# Designing a minibinder for a plant SGF29 protein

Our target was an SGF29 C-terminal domain-containing protein from flowering plants. Its binding site stretched across helices, strands and loops, mixing hydrophobic patches with acidic ones.

Here is the target: MDGRKQKRRRMKSDSDISRPSPMQSHIDACVSFKDKQVAARVTSDAKMDEWFVVKVMNFDEKTKKFEVLDEEAGDDEEGGVQKTYKLSASCIIPFPERNDPSGTQEFPAGRNVLAVYPETTALYKATVISTPRKRKSDEYLLEFDDDEEDGVLPQRTVPFHKVVPLPEWHRQ

And here is the starting binder, with three helices in 63 residues: QELEEFRRRLERLGLSDAQLSFHYASYLFFPGDEWGPPPPVEVDENGLTEQERRFERALERRQ

The predicted pose of the binder on its target:
């Protein structure tokens, strides 16, 4: 019965501001999203979600919510009001960095993804047709759901940093 | 356990290291059950959502 006689760990100095706790590190990372664009689930109901490209304006450390701005002006009136949303992290997907050093870089052909439709500020479900590596470019070739022209789905090019995973974190 | 299952699910989705870190840490440190859902989806007089209208505007620009 020797496992109960372990050496007592010295308490670390709680006043060491240069070494934030793991939680504080994460809070600092959330704060650092200010002014970045992210994919955001801005509305949701039992049948569907709406995903827009939004700009992070603030992270509220008390509520743990992101304040985001949809920069798209309304079509029906000049200078239309831009909407803001307060969203939890579960509604946010950071876009890949342009030179992401991670080893998980490409969605394979056949994978369903969420991607920014060309010339829009919204994300839609698509299927990967060809990857940037195979195309020797920084763009995927995708087919978007419901994008039919004359009964054929066109293939669209989309930069890799505008493609994110389909979100399935919990009750979807 | 719930945390390990969540982490494995995220890894299977192909998240980058940064995306994985963001979501896993948020799940761990920010209790998820009280996170309010986003507002309900709204439709216009034609039954279209704003996301659908953005899609249609993009299609019209190509015509």
């Amino acid at each position: 019965m020797d496992g109960r006689k372990q050496k007592r760990r010295r308490m670390k100095s709680d006043s060491d501001i240069s070494r934030p706790s793991p939680m504080q590190s994460h809070i600092d990372a959330c704060v650092s999203f200010k002014d970045k664009q992210v994919a955001a689930r801005v509305t949701s109901d039992a049948k569907m979600d709406e995903w827009f490209v939004v700009k992070v304006m603030n992270f509220d450390e008390k509520t743990k919510k992101f304040e985001v701005l949809d920069e798209e002006a309304g079509d029906d009136e000049e200078g239309g009001v831009q909407k803001t949303y307060k969203l939890s992290a579960s509604c946010i997907i950071p876009f890949p960095e342009r030179n992401d050093p991670s080893g998980t870089q490409e969605f394979p052909a056949g994978r369903n993804v969420l991607a920014v439709y060309p010339e829009t500020t919204a994300l839609y479900k698509a299927t990967v047709i060809s990857t940037p590596r195979k195309r020797k470019s920084d763009e995927y070739l995708l087919e978007f759901d419901d994008d039919e022209e004359d009964g054929v789905l066109p293939q669209r090019t989309v930069p890799f940093h505008k493609v994110v995973p389909l979100p399935e974190w919990h009750r979807q | 356990q719930e945390l390990e299952e969540f982490r494995r699910r995220l890894e299977r989705l192909g998240l980058s290291d940064a995306q994985l870190s963001f979501h896993y840490a948020s799940y761990l440190f920010f209790p998820g059950d009280e996170w309010g859902p986003p507002p309900p989806v709204e439709v216009d007089e034609n039954g279209l959502t704003e996301q659908e209208r953005r899609f249609e505007r993009a299609l019209e620009r190509r015509q």

Nothing here rests on binding measurements; every structure and outcome was computed. Each candidate made replacements in the incumbent, the best binder so far, and was compared with it.

## Candidate 1

We began with Ala25 to Thr, Glu42 to Lys and Ala58 to Leu. On the target, the originals respectively touched His26, grazed Lys83 and met Tyr117. If I had to sum up the prediction, it'd be far worse.

Binder Leu58 met target Thr120 instead, and binder Phe29 lost target His26. Larger side chains may have shifted the fit.

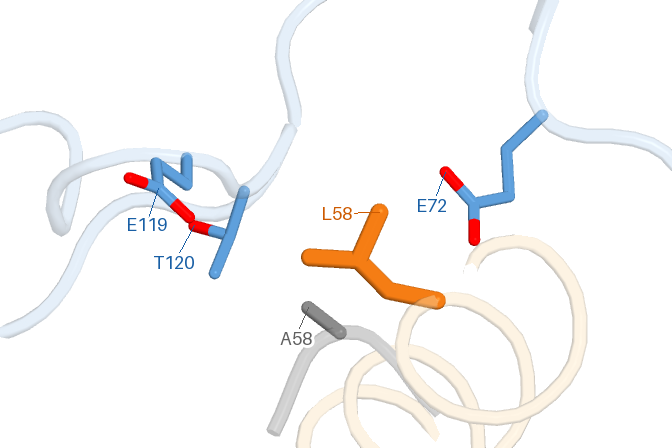
Ala58 to Leu near target Glu119 and Thr120, with the old binder overlaid on the new pose (old side chain gray, new orange, target blue). Only one of the repeated predictions is pictured each time, with dashes for its possible hydrogen bonds; the text counts only contacts that most of the models share.

## Candidate 2

Next came Leu13 to Val and Arg57 to Asn. The leucine had touched target Arg111, Glu168 and Trp169; the arginine had formed salt bridges with target Glu72 and Asp75. Given these replacements, the binder was predicted to bind far worse.

No reliable pose emerged. Losing a positive charge beside acidic residues was one plausible cause.

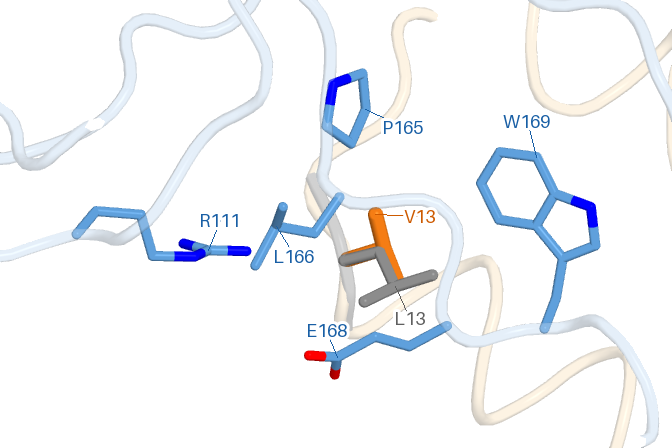
Leu13 to Val near target Arg111, Glu168 and Trp169.

## Candidate 3

Glu42 to Asp accompanied Arg61 to Ala. The glutamate had grazed target Lys83, while the arginine had paired with target Glu119. The short version: worse predicted binding.

Neither new residue held a steady contact, so I suspect the missing salt bridge.

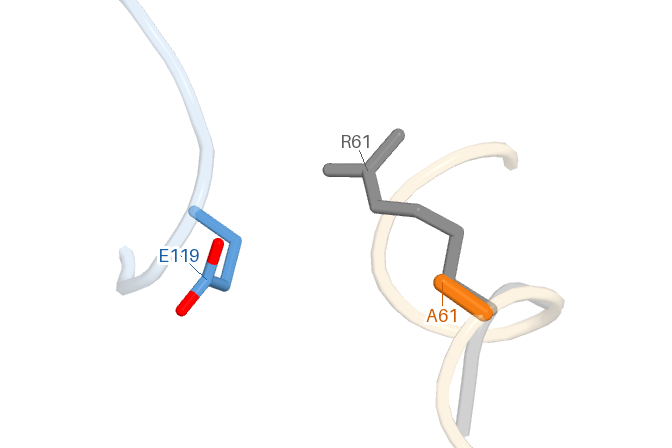
Arg61 to Ala beside target Glu119.

## Candidate 4

This one combined Phe22 to His, Phe30 to Met, Glu50 to Met and Ala58 to Val. On the target, the phenylalanines had occupied patches around Phe33 and Ile27; the others had touched Phe52 and Tyr117. Summed up briefly, the forecast was much worse.

The binder could not be placed with confidence. Polar histidine may have suited its oily surroundings poorly.

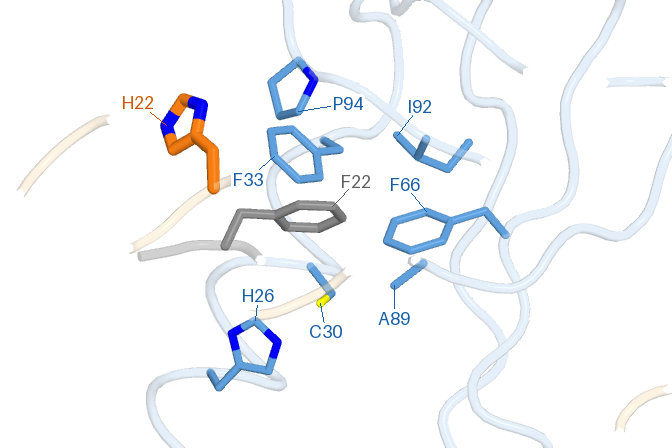
Phe22 to His, overlaid on the earlier pose, near target Phe33, Phe66 and Ile92.

## Candidate 5

Now consider Phe22 to Trp, His23 to Leu, Pro40 to Gly and Gln51 to Tyr. In order, the originals had met target Phe66, hydrogen-bonded to target Ile92, brushed target Thr43 and contacted target Tyr124. With these changes, the binder was expected to bind far worse.

The pose was uncertain. Tryptophan may have crowded its patch, and leucine's side chain cannot hydrogen-bond.

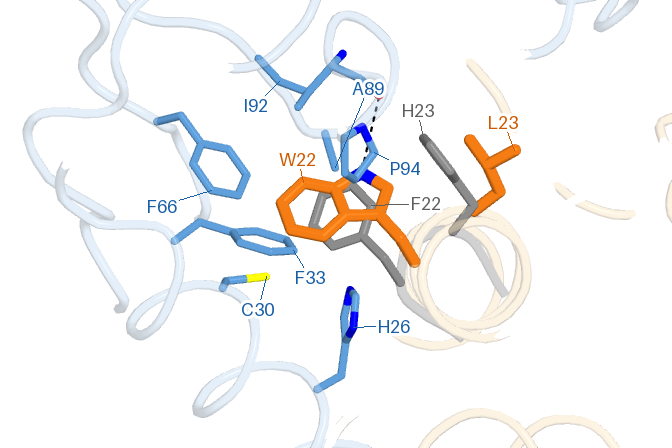
Phe22 to Trp and His23 to Leu near target Phe66, Ile92 and Pro94.

## Candidate 6

Leu15 to His came with Phe55 to Leu. The leucine had rested on target Pro165, the ring against target Tyr117, Tyr124 and Asp147. In short: much weaker predicted binding.

There was no dependable structure to inspect, but leucine perhaps fitted the tyrosines less well than a flat ring.

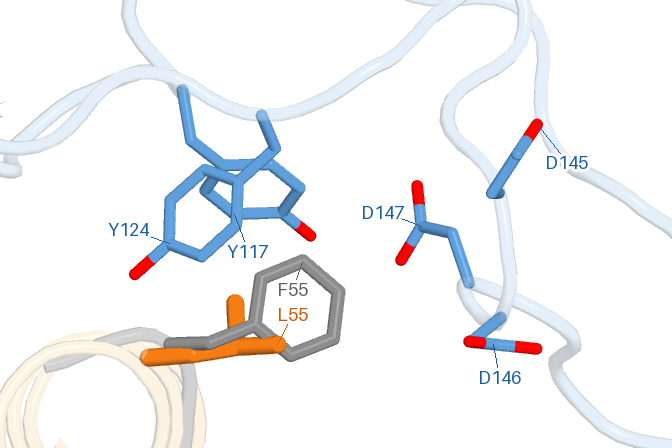
Phe55 to Leu near target Tyr117, Tyr124 and Asp147.

## Candidate 7

Here we had Gly14 to Asn, Ala25 to Thr and Phe55 to Ile. On the target, the originals had respectively skimmed Pro165, touched His26 and met those same tyrosines. My summary of the prediction would be far worse.

Contacts remained unresolved. The ring's removal was again a suspect, though it was never tested alone.

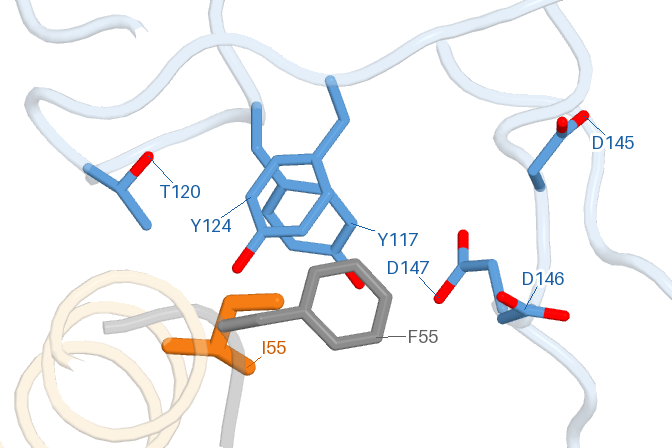
Phe55 to Ile near target Tyr117, Tyr124 and Asp147.

## Candidate 8

The replacements were Ser16 to Ala, Phe22 to Trp, His23 to Tyr and Ser26 to Ala. The first position had no steady partner; the others had engaged target Phe66, Ile92 and His26, respectively. So changed, the binder was predicted to bind much less well.

No convincing arrangement appeared. Bigger neighboring rings and a lost serine hydrogen bond could both have contributed.

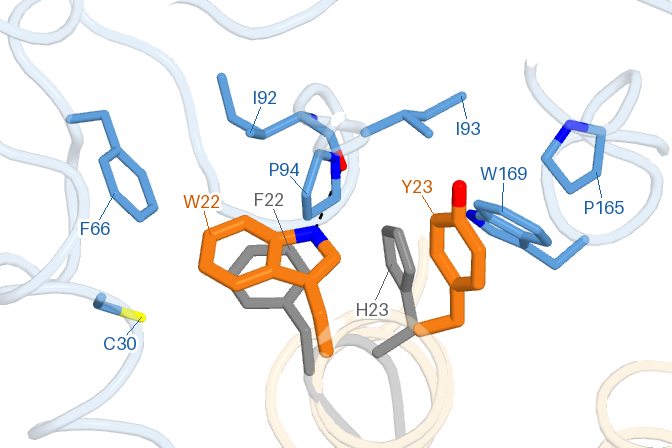
Phe22 to Trp and His23 to Tyr near target Phe66, Ile92 and Trp169.

## Candidate 9

Leu13 to Met was paired with Phe30 to Asp. The leucine had lain against target Trp169, the phenylalanine against target His26, Ile27, Cys30, Phe59 and Lys64. The short version: weaker modelled binding.

Methionine kept target Trp169, but aspartate retained only target Lys64. A small, charged group probably covered this largely hydrophobic patch poorly.

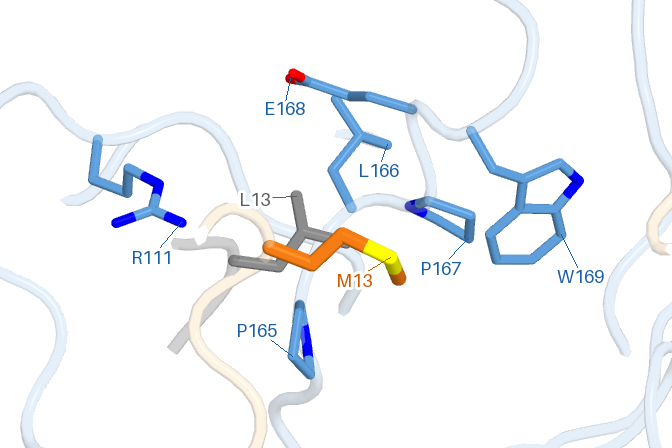
Leu13 to Met near target Arg111, Glu168 and Trp169.

## Candidate 10

Then came Leu15 to Thr, Asp17 to Asn and Pro38 to Ala. On the target, the leucine had touched Pro165, the aspartate had grazed Ser102, and the proline had covered Arg41 through Ser44 and Cys91. In a word, the prediction was worse.

Binder Ala38 reached only target Thr43 and Ser44. Losing proline's packing and stiffness may have outweighed contacts gained along the binder's second helix.

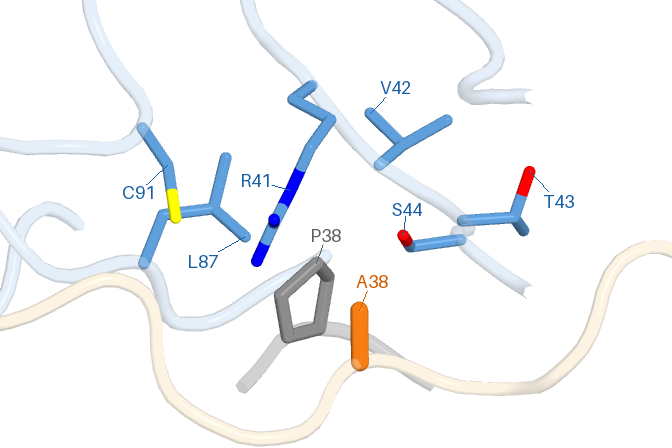
Pro38 to Ala near target Arg41 through Ser44 and Cys91.

## Candidate 11

Take Leu15 to Ser, Gln19 to Glu, Phe22 to Tyr and Arg54 to Val. Their target partners had included Pro165, the Pro94 backbone, Phe66 and Asp70, respectively. Given this set, the binder was expected to bind far worse.

Without a trustworthy pose, I can only suggest that removing arginine's salt bridge or burying tyrosine's hydroxyl was costly.

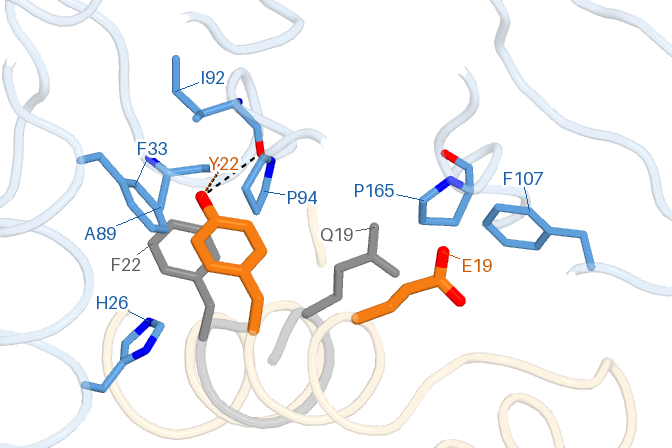
Phe22 to Tyr and Gln19 to Glu near target Phe33, Ile92 and Pro94.

## Candidate 12

Phe29 to Ile arrived with Val41 to Ser. The ring had touched target Pro22, Met23 and His26; the valine had nestled near target Thr43 and Met48. Briefly: far poorer computed binding.

The binder's placement was unclear. Both replacements reduced nonpolar surface, which may explain the result.

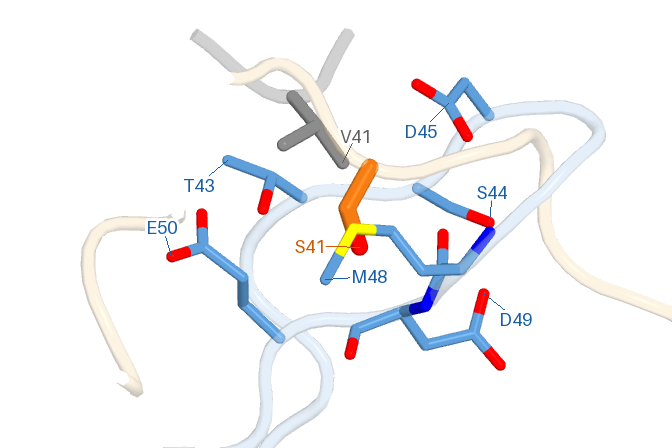
Val41 to Ser, overlaid on the earlier pose, near target Thr43 and Met48.

## Candidate 13

Next were Gln51 to Ser and Phe55 to Tyr. The glutamine had lain against target Glu50, Phe52 and Tyr124, the ring against target Tyr117, Tyr124 and Asp147. If I had one word for the prediction, it'd be better. This became the incumbent.

Binder Ser51 kept the backbone hydrogen bonds to target Glu50 and Tyr124 and added a side-chain bond to that glutamate. Binder Tyr55 preserved the ring's packing while hydrogen-bonding to target Asp147. Hydroxyls make good partners for carboxylates, so either replacement could have helped.

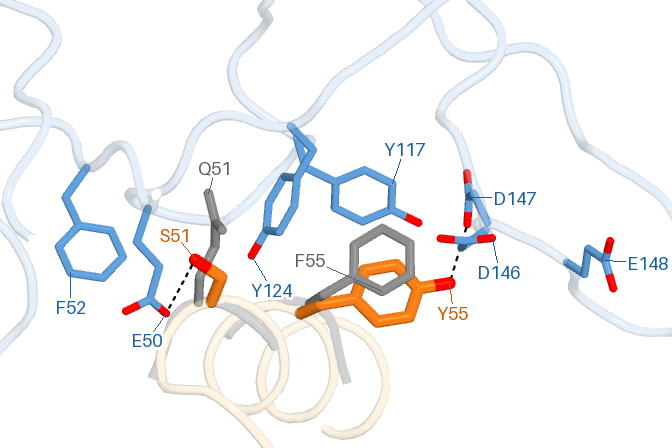
Gln51 to Ser and Phe55 to Tyr near target Glu50, Tyr124 and Asp147.

## Candidate 14

That incumbent received Leu10 to Met, Pro38 to Asn, Glu50 to Phe and Ser51 to Leu. On the target, the originals had contacted Trp169, Thr43, Phe52 and Glu50, respectively. With these, the binder was predicted to bind far worse.

The complex was too uncertain to read. Sacrificing the proline ring and serine hydroxyl may have hurt.

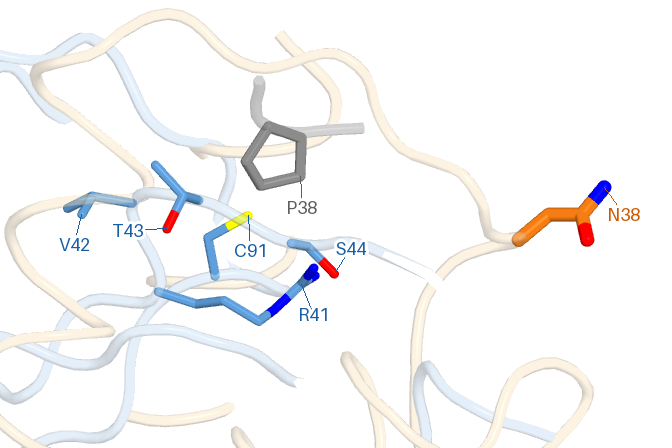
Pro38 to Asn, overlaid on the earlier pose, near target Arg41, Thr43 and Cys91.

## Candidate 15

Now take Leu13 to Ser, Ser21 to Arg and Ala25 to Met. The leucine had touched target Arg111, Glu168 and Trp169, the serine nothing steadily, and the alanine target His26. The short version: better predicted binding. All three were carried forward.

Binder Ser13 still met target Trp169, and binder Phe6, Arg9 and Leu15 gained contacts there. Binder Met25 rested on target His26, which the new arginine grazed. Perhaps the small serine let its neighbors settle around the tryptophan, though its effect was not isolated.

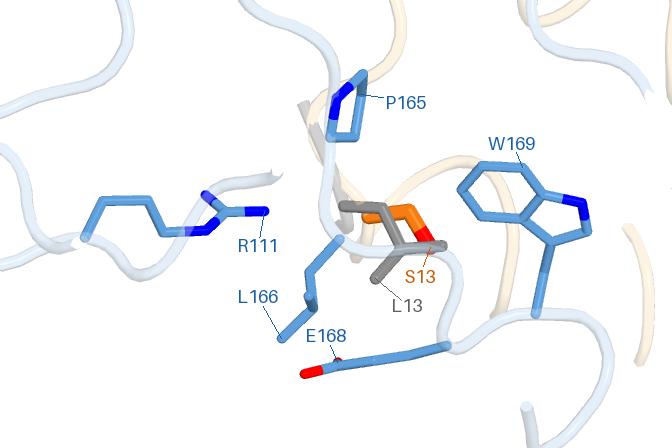
Leu13 to Ser near target Arg111, Glu168 and Trp169.

## Candidate 16

This candidate made Asp17 to Ala, Leu20 to Gln, Met25 to Ala and Gly32 to Glu. Only the methionine had held a steady contact, with target His26. In a word, the forecast was better, and this became the incumbent.

The restored Ala25 still touched target His26, while binder Glu32 merely brushed target Ser88 through Ser90. These contacts did not explain the gain.

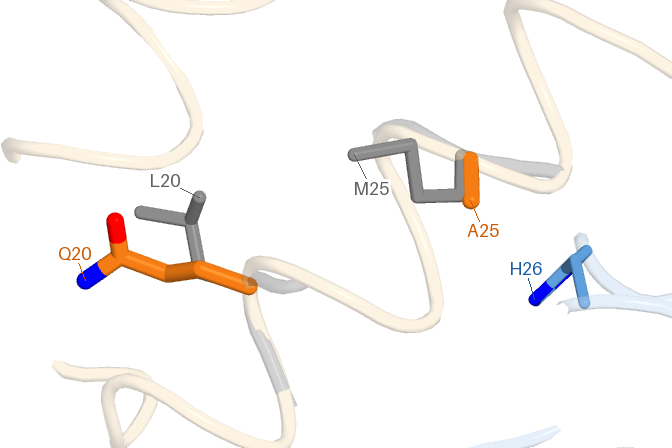
Met25 to Ala and Leu20 to Gln, shown with target His26.

## Candidate 17

Here the replacements were Phe29 to Val, Glu50 to Pro and Arg54 to Leu. On the target, the ring had touched Pro22 and Met23, the glutamate Glu50 and Phe52, and the arginine a patch including Asp70 and Thr121. Given these, the binder was expected to bind far worse.

No credible pose resulted. Proline lacks a backbone hydrogen-bond donor and leucine cannot form a salt bridge; either could have mattered, as could the missing ring.

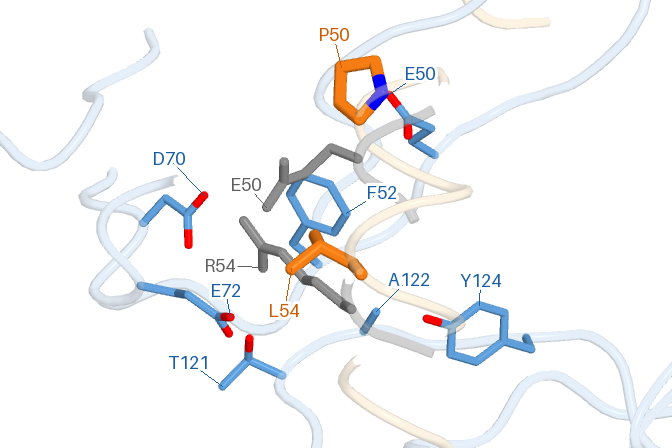
Arg54 to Leu and Glu50 to Pro, overlaid on the earlier pose, near target Phe52, Asp70 and Thr121.

## What this target wants

The overall best was candidate 16, predicted to bind far better than the start. It carried Leu13 to Ser, Asp17 to Ala, Leu20 to Gln, Ser21 to Arg, Gly32 to Glu, Gln51 to Ser and Phe55 to Tyr.

Its sequence was: QELEEFRRRLERSGLSAAQQRFHYASYLFFPEDEWGPPPPVEVDENGLTESERRYERALERRQ

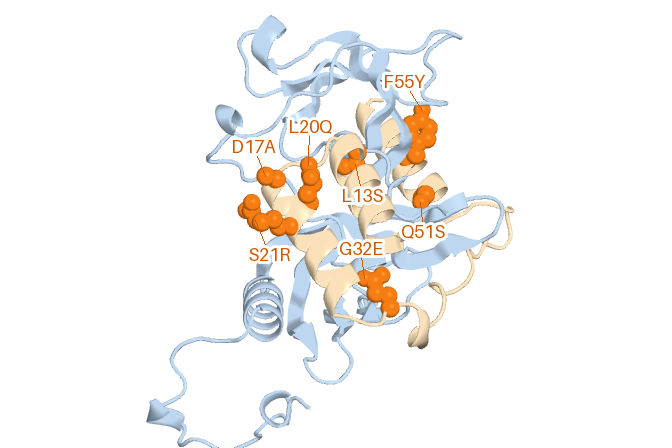
The whole final complex, with the target pale blue, the binder pale orange and side chains differing from the start as orange spheres.

Because replacements always came in groups, advice about single positions remains inference. The predictions favor hydrophobic packing from binder Phe22, Phe29 and Phe30, with the loop's Pro38 and Val41 against the target strand around Thr43. They also favor a first helix gathered around target Trp169, where a small serine suffices at binder position 13.

Along the binder's third helix, they favor partners for the target's acids: hydroxyls at 51 and 55, with the latter on an aromatic ring, and arginines at 54, 57 and 61. They argue against changing the size or polarity of binder Phe22, putting an acid at 30, removing the proline at 38, or giving up the third helix's ring and positive charges.